Mutating a nanobody against a DUF5672 protein

The target is a DUF5672 domain-containing protein from Bacteroidota, and the chain used here may be just one domain of it. The site runs along its N-terminal segment, a phenylalanine-rich loop leading into a strand, and takes in neighboring strands and a second loop.

Target sequence: MFFIFGINRKPIGKESRKIYRNGSEVNAIITIYRTYFELFFIPLIPLGKKYSIFIPHSDEYFEQNYFSKMPEDLLEICRDVGRKY

The binder is a 124-residue nanobody that starts as: QVQLQESGGGLVQAGGSLRLSCTTSGRTFSIRAMSWFRQAPGEEREFVGAILVDLGLTYYADSVKGRFTISRDNAKNTFYLQMNSLKTEDTAVYYCAASKNDYIGHGEGPYDYWGQGTQVTVSS

Structure prediction before any mutation:
């Protein structure tokens, strides 16, 4: 029997911000997601908002998941951006 | 854009243990789920287990539950399949597969990238 489950991670906003990193000002692209745990594509458990941040200058990508953490300063920027969503 | 390479296969006696590695390269941040499959000669490829990266959530086929464990070393971009209490029925080519979507399933459809396989032979 085919069985599928996972996370629906729907982008609900995308923001560009200038941030200071390693002593210089760089552009960062922040994506805000609304997330649900799904079974057979049915959303069963809301998991809340999550963020990713991409820094094109240094080709760096951060998100928070079970195996990795976003640096706290970047996460605070993401949360600030995400308050209006 | 993602490459997968299995390693760690070989010959092992029944009751023994073996750890397979799936080394990922390329755009590895795009990997959202990882799964192991296996194929014995003359058989269809079958699901062994999977992990959702976001939650660290694992799921295993009944035939291996309690004996096999999937884990990840984030620093090395490597997923592992720890196989304990091996049986001759576990003899197969083992494949790792990855999805860029946060879904896992029993079939092959969710998975976008596949390795070339590593042979595991369990002798009695």
């Amino acid at each position: 029997m085919f069985f599928i489950f996972g996370i629906n991670r729907k982008p609900i906003g995308k923001e560009s911000r200038k941030i200071y990193r390693n002593g210089s000002e760089v552009n960062a692209i922040i994506t805000i997601y609304r997330t649900y745990f799904e079974l057979f594509f049915i959303p069963l458990i809301p998991l809340g908002k999550k963020y990713s941040i991409f820094i094109p200058h240094s080709d760096e990508y951060f998100e928070q998941n079970y195996f990795s953490k976003m640096p706290e300063d970047l996460l605070e920027i993401c949360r600030d951006v995400g308050r209006k969503y | 854009q993602v490459q997968l390479q299995e390693s760690g296969g070989g010959l092992v006696q029944a009751g023994g243990s073996l750890r397979l590695s799936c080394t990922t390269s390329g755009r590895t941040f795009s990997i959202r789920a990882m799964s192991w499959f296996r194929q014995a000669p003359g058989e269809e490829r079958e699901f062994v287990g999977a992990i959702l990266v976001d939650l660290g959530l694992t799921y295993y086929a009944d035939s291996v539950k309690g004996r096999f464990t999937i884990s990840r070393d984030n620093a090395k971009n490597t997923f592992y399949l720890q196989m304990n209490s091996l049986k001759t029925e576990d003899t197969a080519v083992y494949y790792c597969a990855a999805s860029k979507n946060d879904y896992i399933g029993h079939g092959e459809g969710p998975y976008d990238y596949w390795g070339q396989g590593t042979q595991v032979t369990v002798s009695s």

It meets the site mainly through two binding loops, CDR2 (around positions 51 to 59) and CDR3 (around 102 to 110). All structures and binding outcomes here come from computation, and none has been measured. Each mutant of the binder is compared with the parent, meaning the best design so far.

1. What do D54H and G56M do to CDR2? Binder Asp54 forms a salt bridge with target Lys50, touches Ile7 and Asn65, and bonds to Tyr66's backbone, while Gly56 grazes target Tyr66 and Phe67. The pair is expected to hurt. The mutant cannot be placed reliably, so lost charge and added bulk are only possible causes.

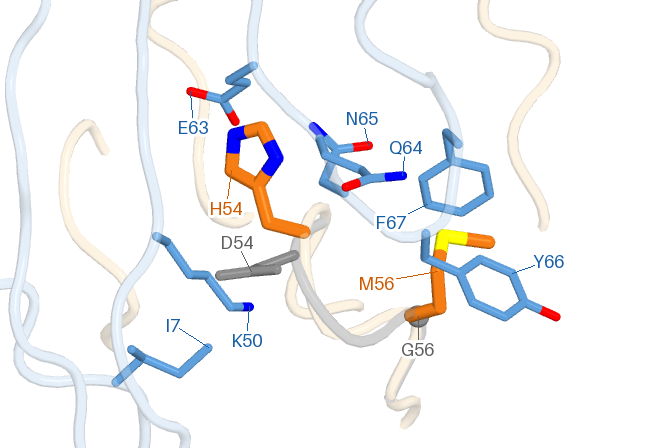
D54H and G56M overlaid on the parent's pose near target Lys50, Tyr66 and Phe67, with old side chains gray, new ones orange and target residues blue. The close-ups each come from a single predicted structure, whose polar contacts are dashed; a bond that most other predictions lack is treated as absent in the text.

2. How do R32Y and Y103R fare? Binder Arg32, in CDR1, pairs with target Glu63 but sits near the like-charged Arg9. Binder Tyr103 lies against target Ile4, Phe5, Gly6 and Phe41 and hydrogen-bonds to Glu38. This mutant comes out behind in the prediction. Its pose is uncertain, and either lost set of interactions could be responsible.

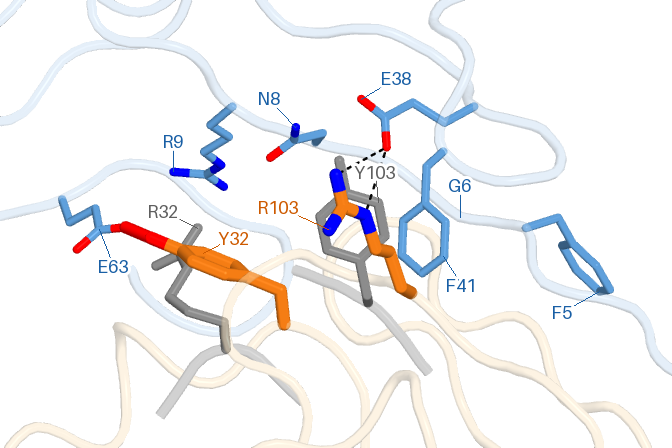
R32Y and Y103R with target Phe5, Arg9, Glu38, Phe41 and Glu63.

3. What happens when L55G and I104V shorten two side chains? Binder Leu55 touches target Ile7, and binder Ile104 meets target Phe5 through both packing and backbone hydrogen bonding. The combination is predicted to be damaging. No dependable pose emerges, though losing hydrophobic surface is a plausible cost.

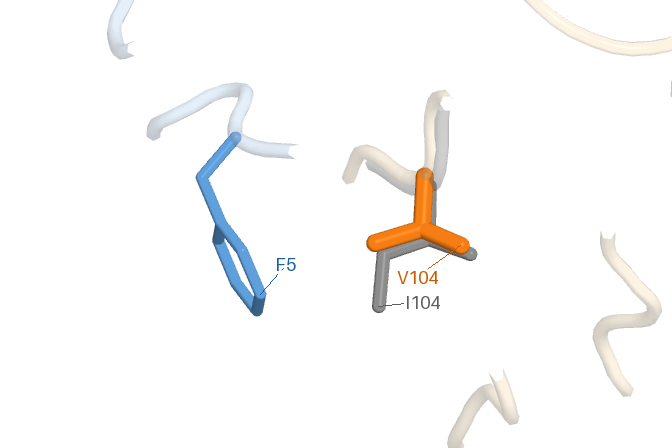
I104V beside target Phe5.

4. What if I104V comes with G107M instead? Binder Ile104 sits on target Phe5, and Gly107 only brushes target Phe2. These mutations are predicted to be tolerated, without gain, so the parent stays. Valine keeps isoleucine's contacts and methionine reaches Phe2, which suggests that L55G was the liability in the previous mutant.

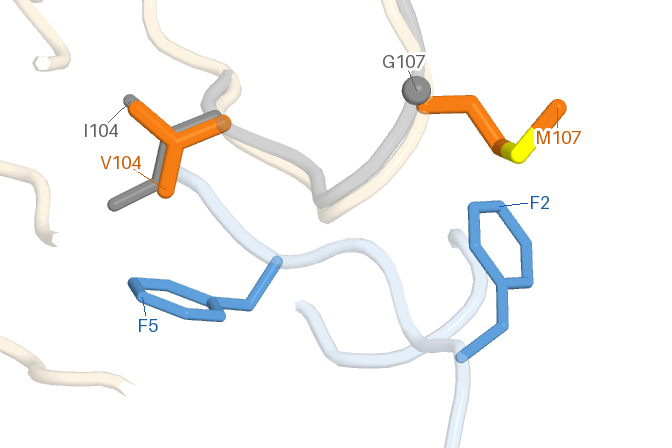
I104V and G107M with target Phe2 and Phe5.

5. Do D54E and G105Y make a difference? Binder Asp54 pairs with target Lys50, while Gly105 skims target Phe3 and Ile4. The prediction comes out about level, and the parent is retained. Glutamate keeps the salt bridge but approaches negative target Glu63, tyrosine rests on Phe3, and binder Val53 leaves target Phe67. Gains and losses may cancel.

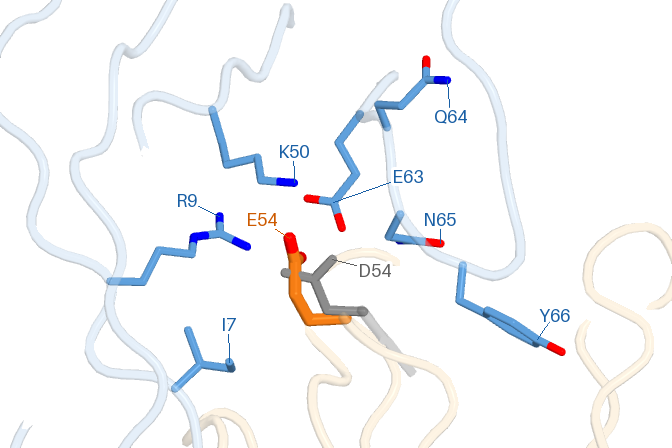
D54E among target Ile7, Lys50, Glu63 and Tyr66.

6. What about D54F with P110E? Binder Asp54 supplies the salt bridge to target Lys50, and Pro110 scarcely reaches target Ile4. The pair is expected to help, and this mutant becomes the parent. Phe54 contacts target Ile7, Arg9, Thr35, Lys50 and Asn65 and keeps the Tyr66 backbone bond, although binder His106 loses its bond to target Phe3. Glu110 stays peripheral, so the ring is the likelier contributor, but neither mutation is tested alone. Arginine and lysine have long hydrocarbon stems that can accommodate an aromatic neighbor.

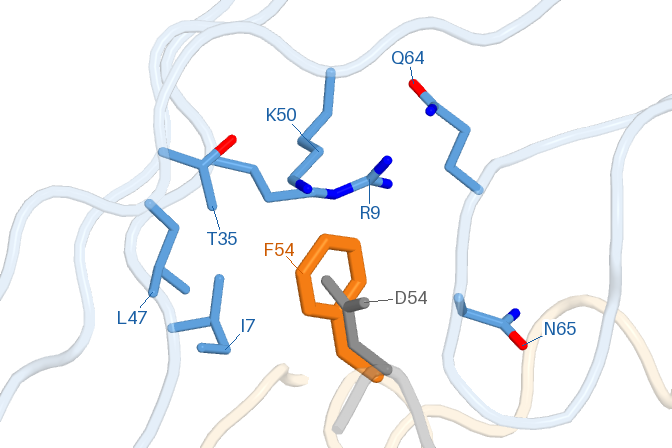
D54F among target Ile7, Arg9, Thr35, Lys50 and Asn65.

7. How does I104V do alongside H106D? Binder Ile104 rests on target Phe5, while His106 now only grazes target Met1, Phe2 and Phe3. The mutant comes out ahead in the prediction, and both mutations carry forward. Val104 preserves the Phe5 contacts, and Asp106 hydrogen-bonds to Phe2's backbone and lies against Phe3. Since I104V looked neutral earlier, aspartate probably supplies the gain.

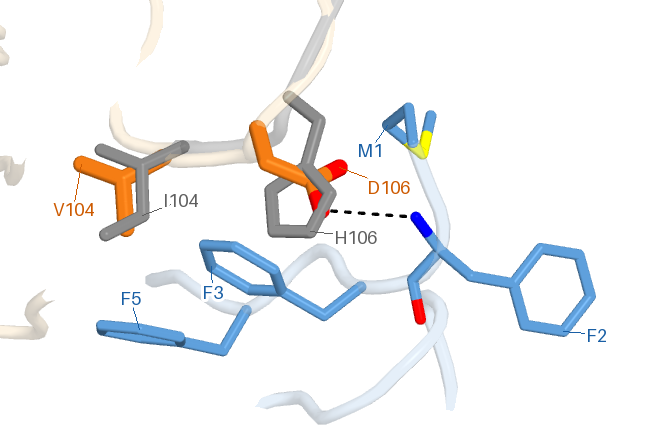
H106D and I104V with target Met1, Phe2, Phe3 and Phe5.

8. What comes of V53L and G107S? Binder Val53 touches target Phe67, and Gly107 lies just within reach of target Met1. Little change is predicted, so neither is kept. Leucine holds on to Phe67 and serine meets target Phe2, but binder Leu52 loses target Ile7, perhaps making an even trade.

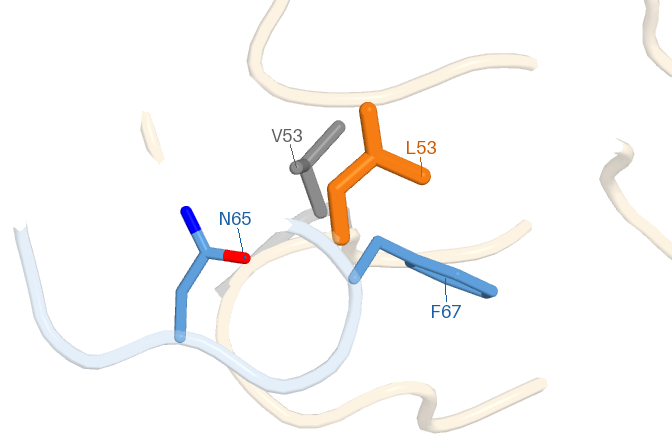
V53L near target Asn65 and Phe67.

9. How does CDR3 respond to the aromatic pair V104F and D106Y? Binder Val104 sits against target Phe5, and Asp106 bonds to the backbone of target Phe2. The mutations are predicted to be severely damaging. There is no trustworthy pose to inspect, but two large rings might crowd this close approach to the target's backbone.

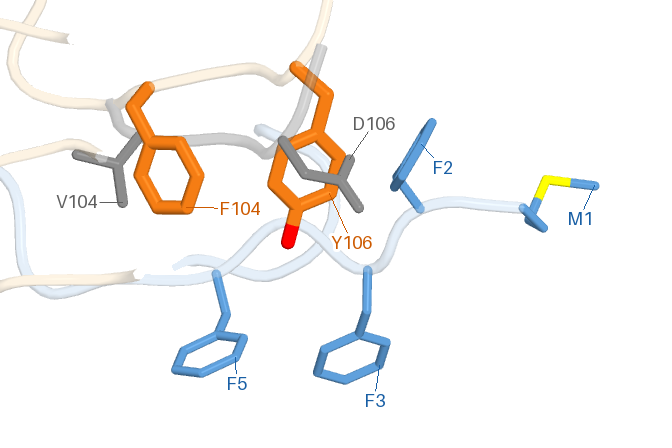
V104F and D106Y with target Phe2, Phe3 and Phe5.

10. Where do L52T and D106V leave the design? Binder Leu52 spans target Phe5, Gly6 and Ile7, while Asp106 engages target Phe2 and Phe3. It falls far behind in the prediction. The binding geometry is unresolved, but threonine offers less hydrophobic surface and valine's side chain cannot hydrogen-bond, so both could contribute.

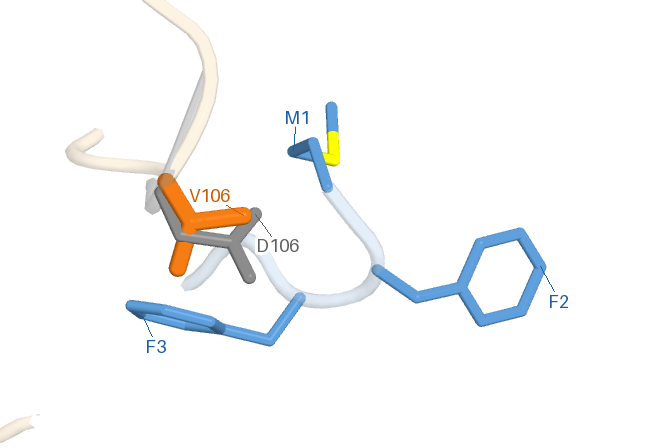
D106V overlaid on the parent's pose beside target Met1, Phe2 and Phe3.

11. What is the effect of L52I and L55D? Both binder leucines touch target Ile7, and Leu52 also covers target Phe5 and Gly6. The pair is expected to hurt badly. Ile52 retains only Phe5, Asp55 hardly reaches Ile7, and binder Phe54 loses target Asn65. Thinner hydrophobic cover over the strand is the likely reason.

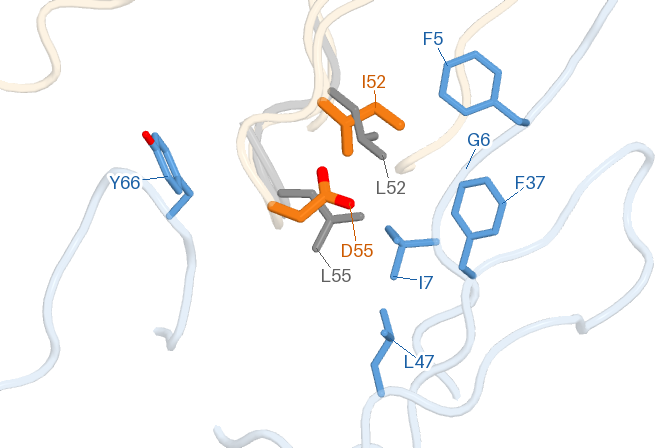
L52I and L55D with target Phe5, Gly6, Ile7 and Tyr66.

12. What do Y59H and G105S bring? Binder Tyr59 lies against target Phe3 and Phe5, while Gly105 makes only glancing contact with target Phe3 and Ile4. The combination is predicted to be advantageous and becomes the new parent. His59 keeps both aromatic partners, and Ser105 hydrogen-bonds to Phe3's backbone and contacts Ile4, though binder Leu52 loses Phe5. The added bond may explain the gain, but the two mutations are not separated.

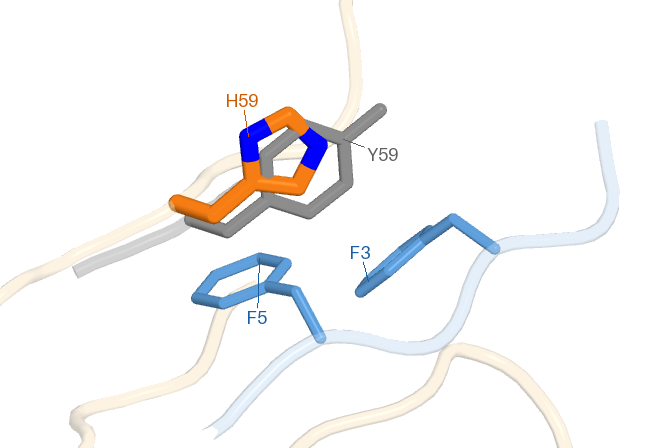
Y59H with target Phe3 and Phe5.

13. Do the conservative swaps L55V and D106E matter? Binder Leu55 touches target Ile7, and Asp106 now bonds to the backbones of both target Phe2 and Phe3. The prediction puts this mutant far behind. Val55 still reaches Ile7, but Glu106 merely rests on Phe2, and binder Ser105 and Phe47 lose their respective bond and packing with Phe3. Glutamate's extra carbon may put its carboxylate out of register.

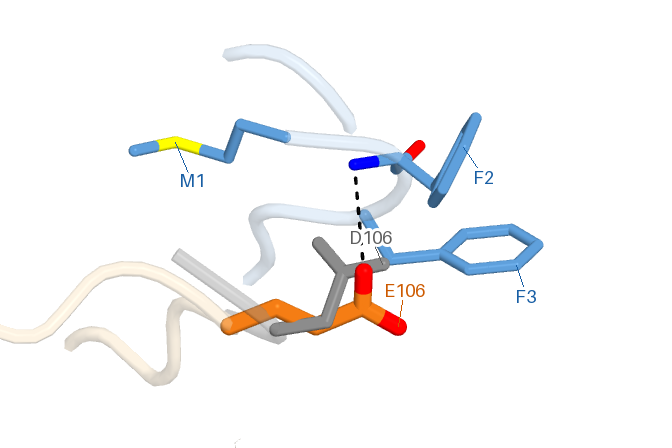
D106E beside target Met1, Phe2 and Phe3.

14. How do L57I and D102S compare with the parent? Binder Leu57 contacts target Phe5, while Asp102 forms a salt bridge with target Arg9 and both touches Ile7 and bonds to its backbone. Together they are expected to hurt. Ile57 keeps its contact, but Ser102 retains only the backbone bond, pointing to the lost salt bridge and packing.

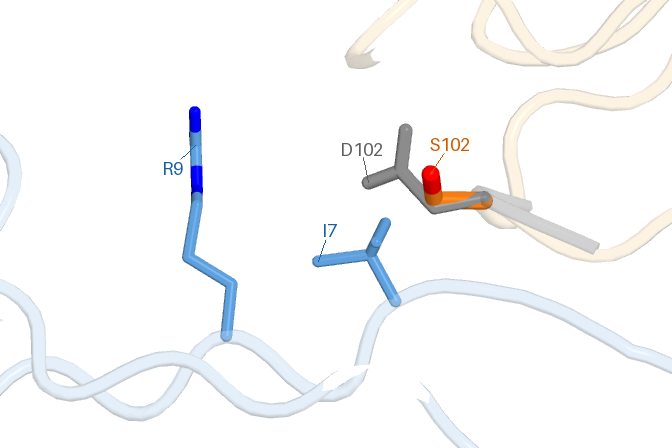
D102S with target Ile7 and Arg9.

15. What happens with the larger side chains of L55Y and Y103W? Binder Leu55 sits on target Ile7, and Tyr103 nestles by target Phe41 and the strand while bonding to Glu38. Heavy damage is predicted. Both replacements keep their neighbors, but the Glu38 hydrogen bond disappears, and binder Phe54 loses target Ile7, Arg9 and Lys50. The extra bulk may displace that ring.

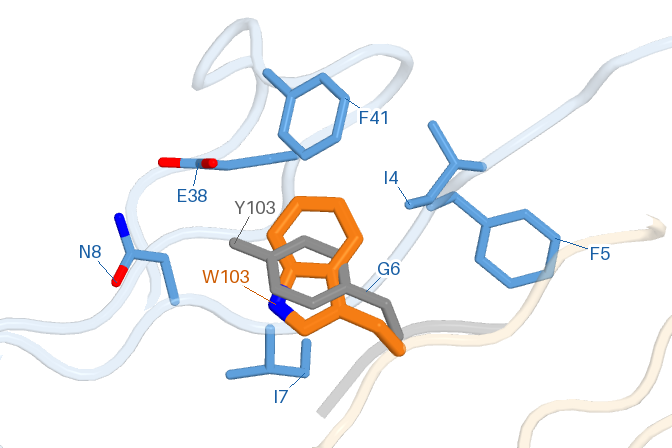
Y103W among target Ile4, Phe5, Gly6, Glu38 and Phe41.

16. What if F54L removes one ring and V104F adds another? Binder Phe54 contacts target Ile7, Arg9, Lys50, Gln64 and Asn65, and Val104 meets target Phe5. This mutant comes out far behind in the prediction. No reliable pose is available to explain it. V104F is shared with mutant 9, which casts suspicion on it without clearing F54L.

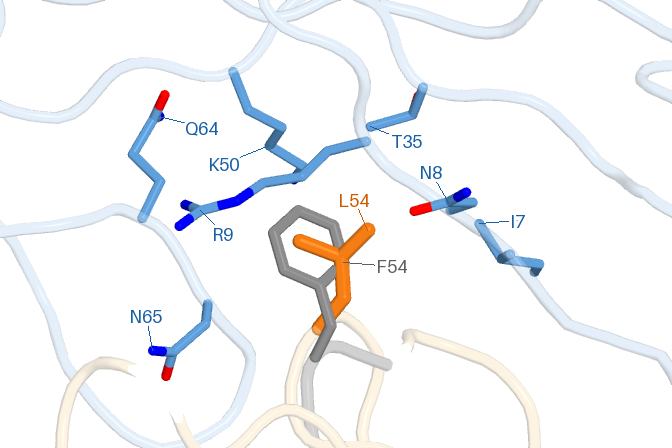
F54L among target Ile7, Arg9, Lys50, Gln64 and Asn65.

17. How do G56L and S105K play out? Binder Gly56 skims target Tyr66 and Phe67, while Ser105 bonds to target Phe3 and touches Ile4. They are expected to hurt substantially. Leu56 gains contact with Phe67 as binder Ile51 and Val53 lose it, and Lys105 keeps Ile4 but drops the hydrogen bond. Crowding in CDR2 and a looser CDR3 could both be involved.

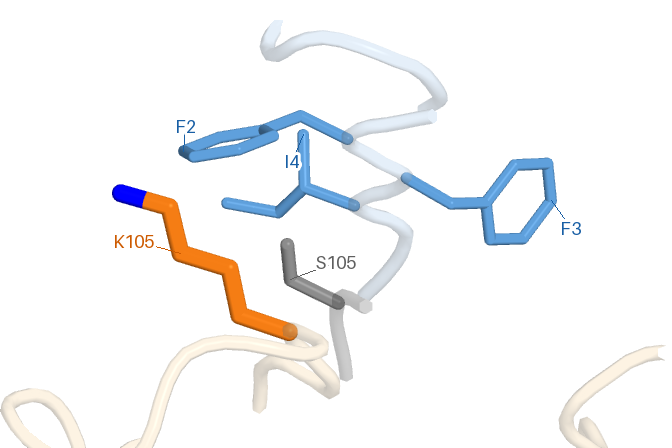
S105K beside target Phe2, Phe3 and Ile4.

18. What follows from introducing charges with F54E and Y103R? Binder Phe54 lies among target Ile7, Arg9 and Lys50, and Tyr103 reaches from the target's strand to Glu38 and Phe41. The pair is predicted to be strongly damaging. Glu54 forms a salt bridge with Arg9, but Arg103 keeps only target Ile4. The new charge pair apparently cannot replace so much aromatic packing.

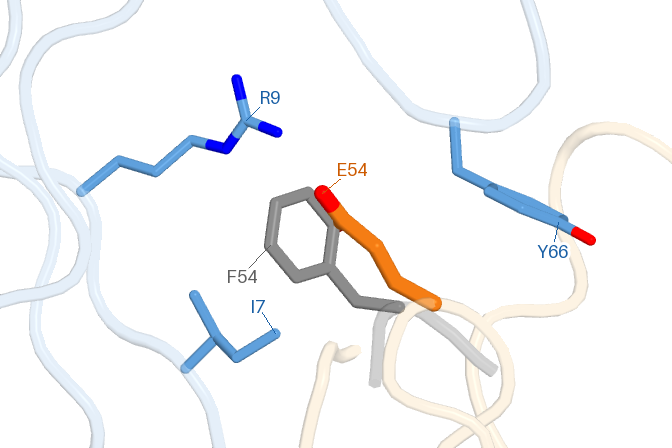
F54E near target Ile7, Arg9 and Tyr66, with the parent overlaid on the mutant's pose.

19. What do V53T and D102G change? Binder Val53 touches target Phe67, and Asp102 engages target Ile7 and Arg9. In the prediction, the mutant trails by a wide margin. Thr53 gives up Phe67 while gaining a backbone bond to target Tyr66, and Gly102 keeps only its backbone bond. Binder Phe54 also loses Arg9. Those losses, perhaps with glycine's flexibility, probably account for the drop.

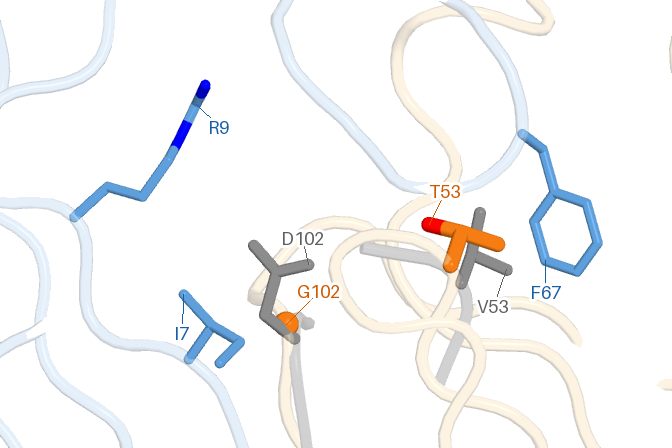
V53T and D102G with target Ile7, Arg9 and Phe67.

The best design overall is mutant 12, which carries D54F, Y59H, I104V, G105S, H106D and P110E. It comes out far ahead of the start in the prediction, and its interface is modelled with confidence.

Final sequence: QVQLQESGGGLVQAGGSLRLSCTTSGRTFSIRAMSWFRQAPGEEREFVGAILVFLGLTHYADSVKGRFTISRDNAKNTFYLQMNSLKTEDTAVYYCAASKNDYVSDGEGEYDYWGQGTQVTVSS

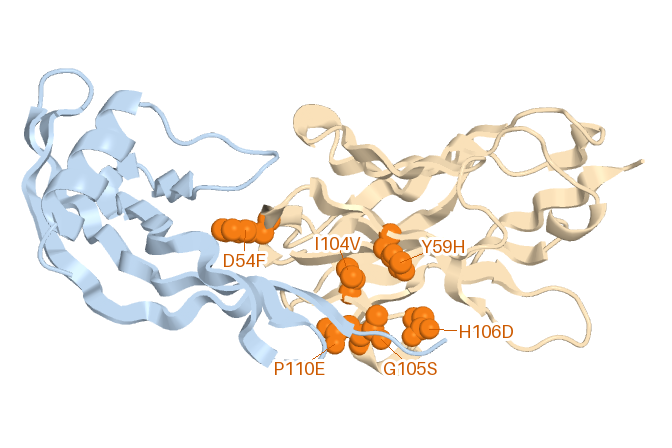
The final complex, with the target pale blue, the binder pale orange and side chains that differ from the start as orange spheres.

So what does this target want? The predictions favor a CDR3 that follows its N-terminal backbone closely. Binder Asp102 and Val104 pair through their backbones with target Ile7 and Phe5, and the aspartate also meets target Arg9. Short polar side chains, serine at binder position 105 and aspartate at 106, suit the backbone of target Phe2 and Phe3. Tyrosine at binder position 103 supplies both a ring for target Phe41 and a hydrogen bond to Glu38.

In CDR2, the predictions favor hydrophobic cover: phenylalanine at 54, leucines at 52, 55 and 57 over the target's strand, and valine or leucine at 53 against target Phe67. Binder His59 provides a ring beside target Phe3 and Phe5, while binder position 107 appears permissive.

Because the mutations come in pairs, individual warnings are inferences. With that limit, the predictions favor avoiding bulk at binder position 56, a ring at 104, longer or nonpolar side chains at 106, arginine or tryptophan at 103, loss of the acid at 102, and replacement of the leucines at 52 and 55.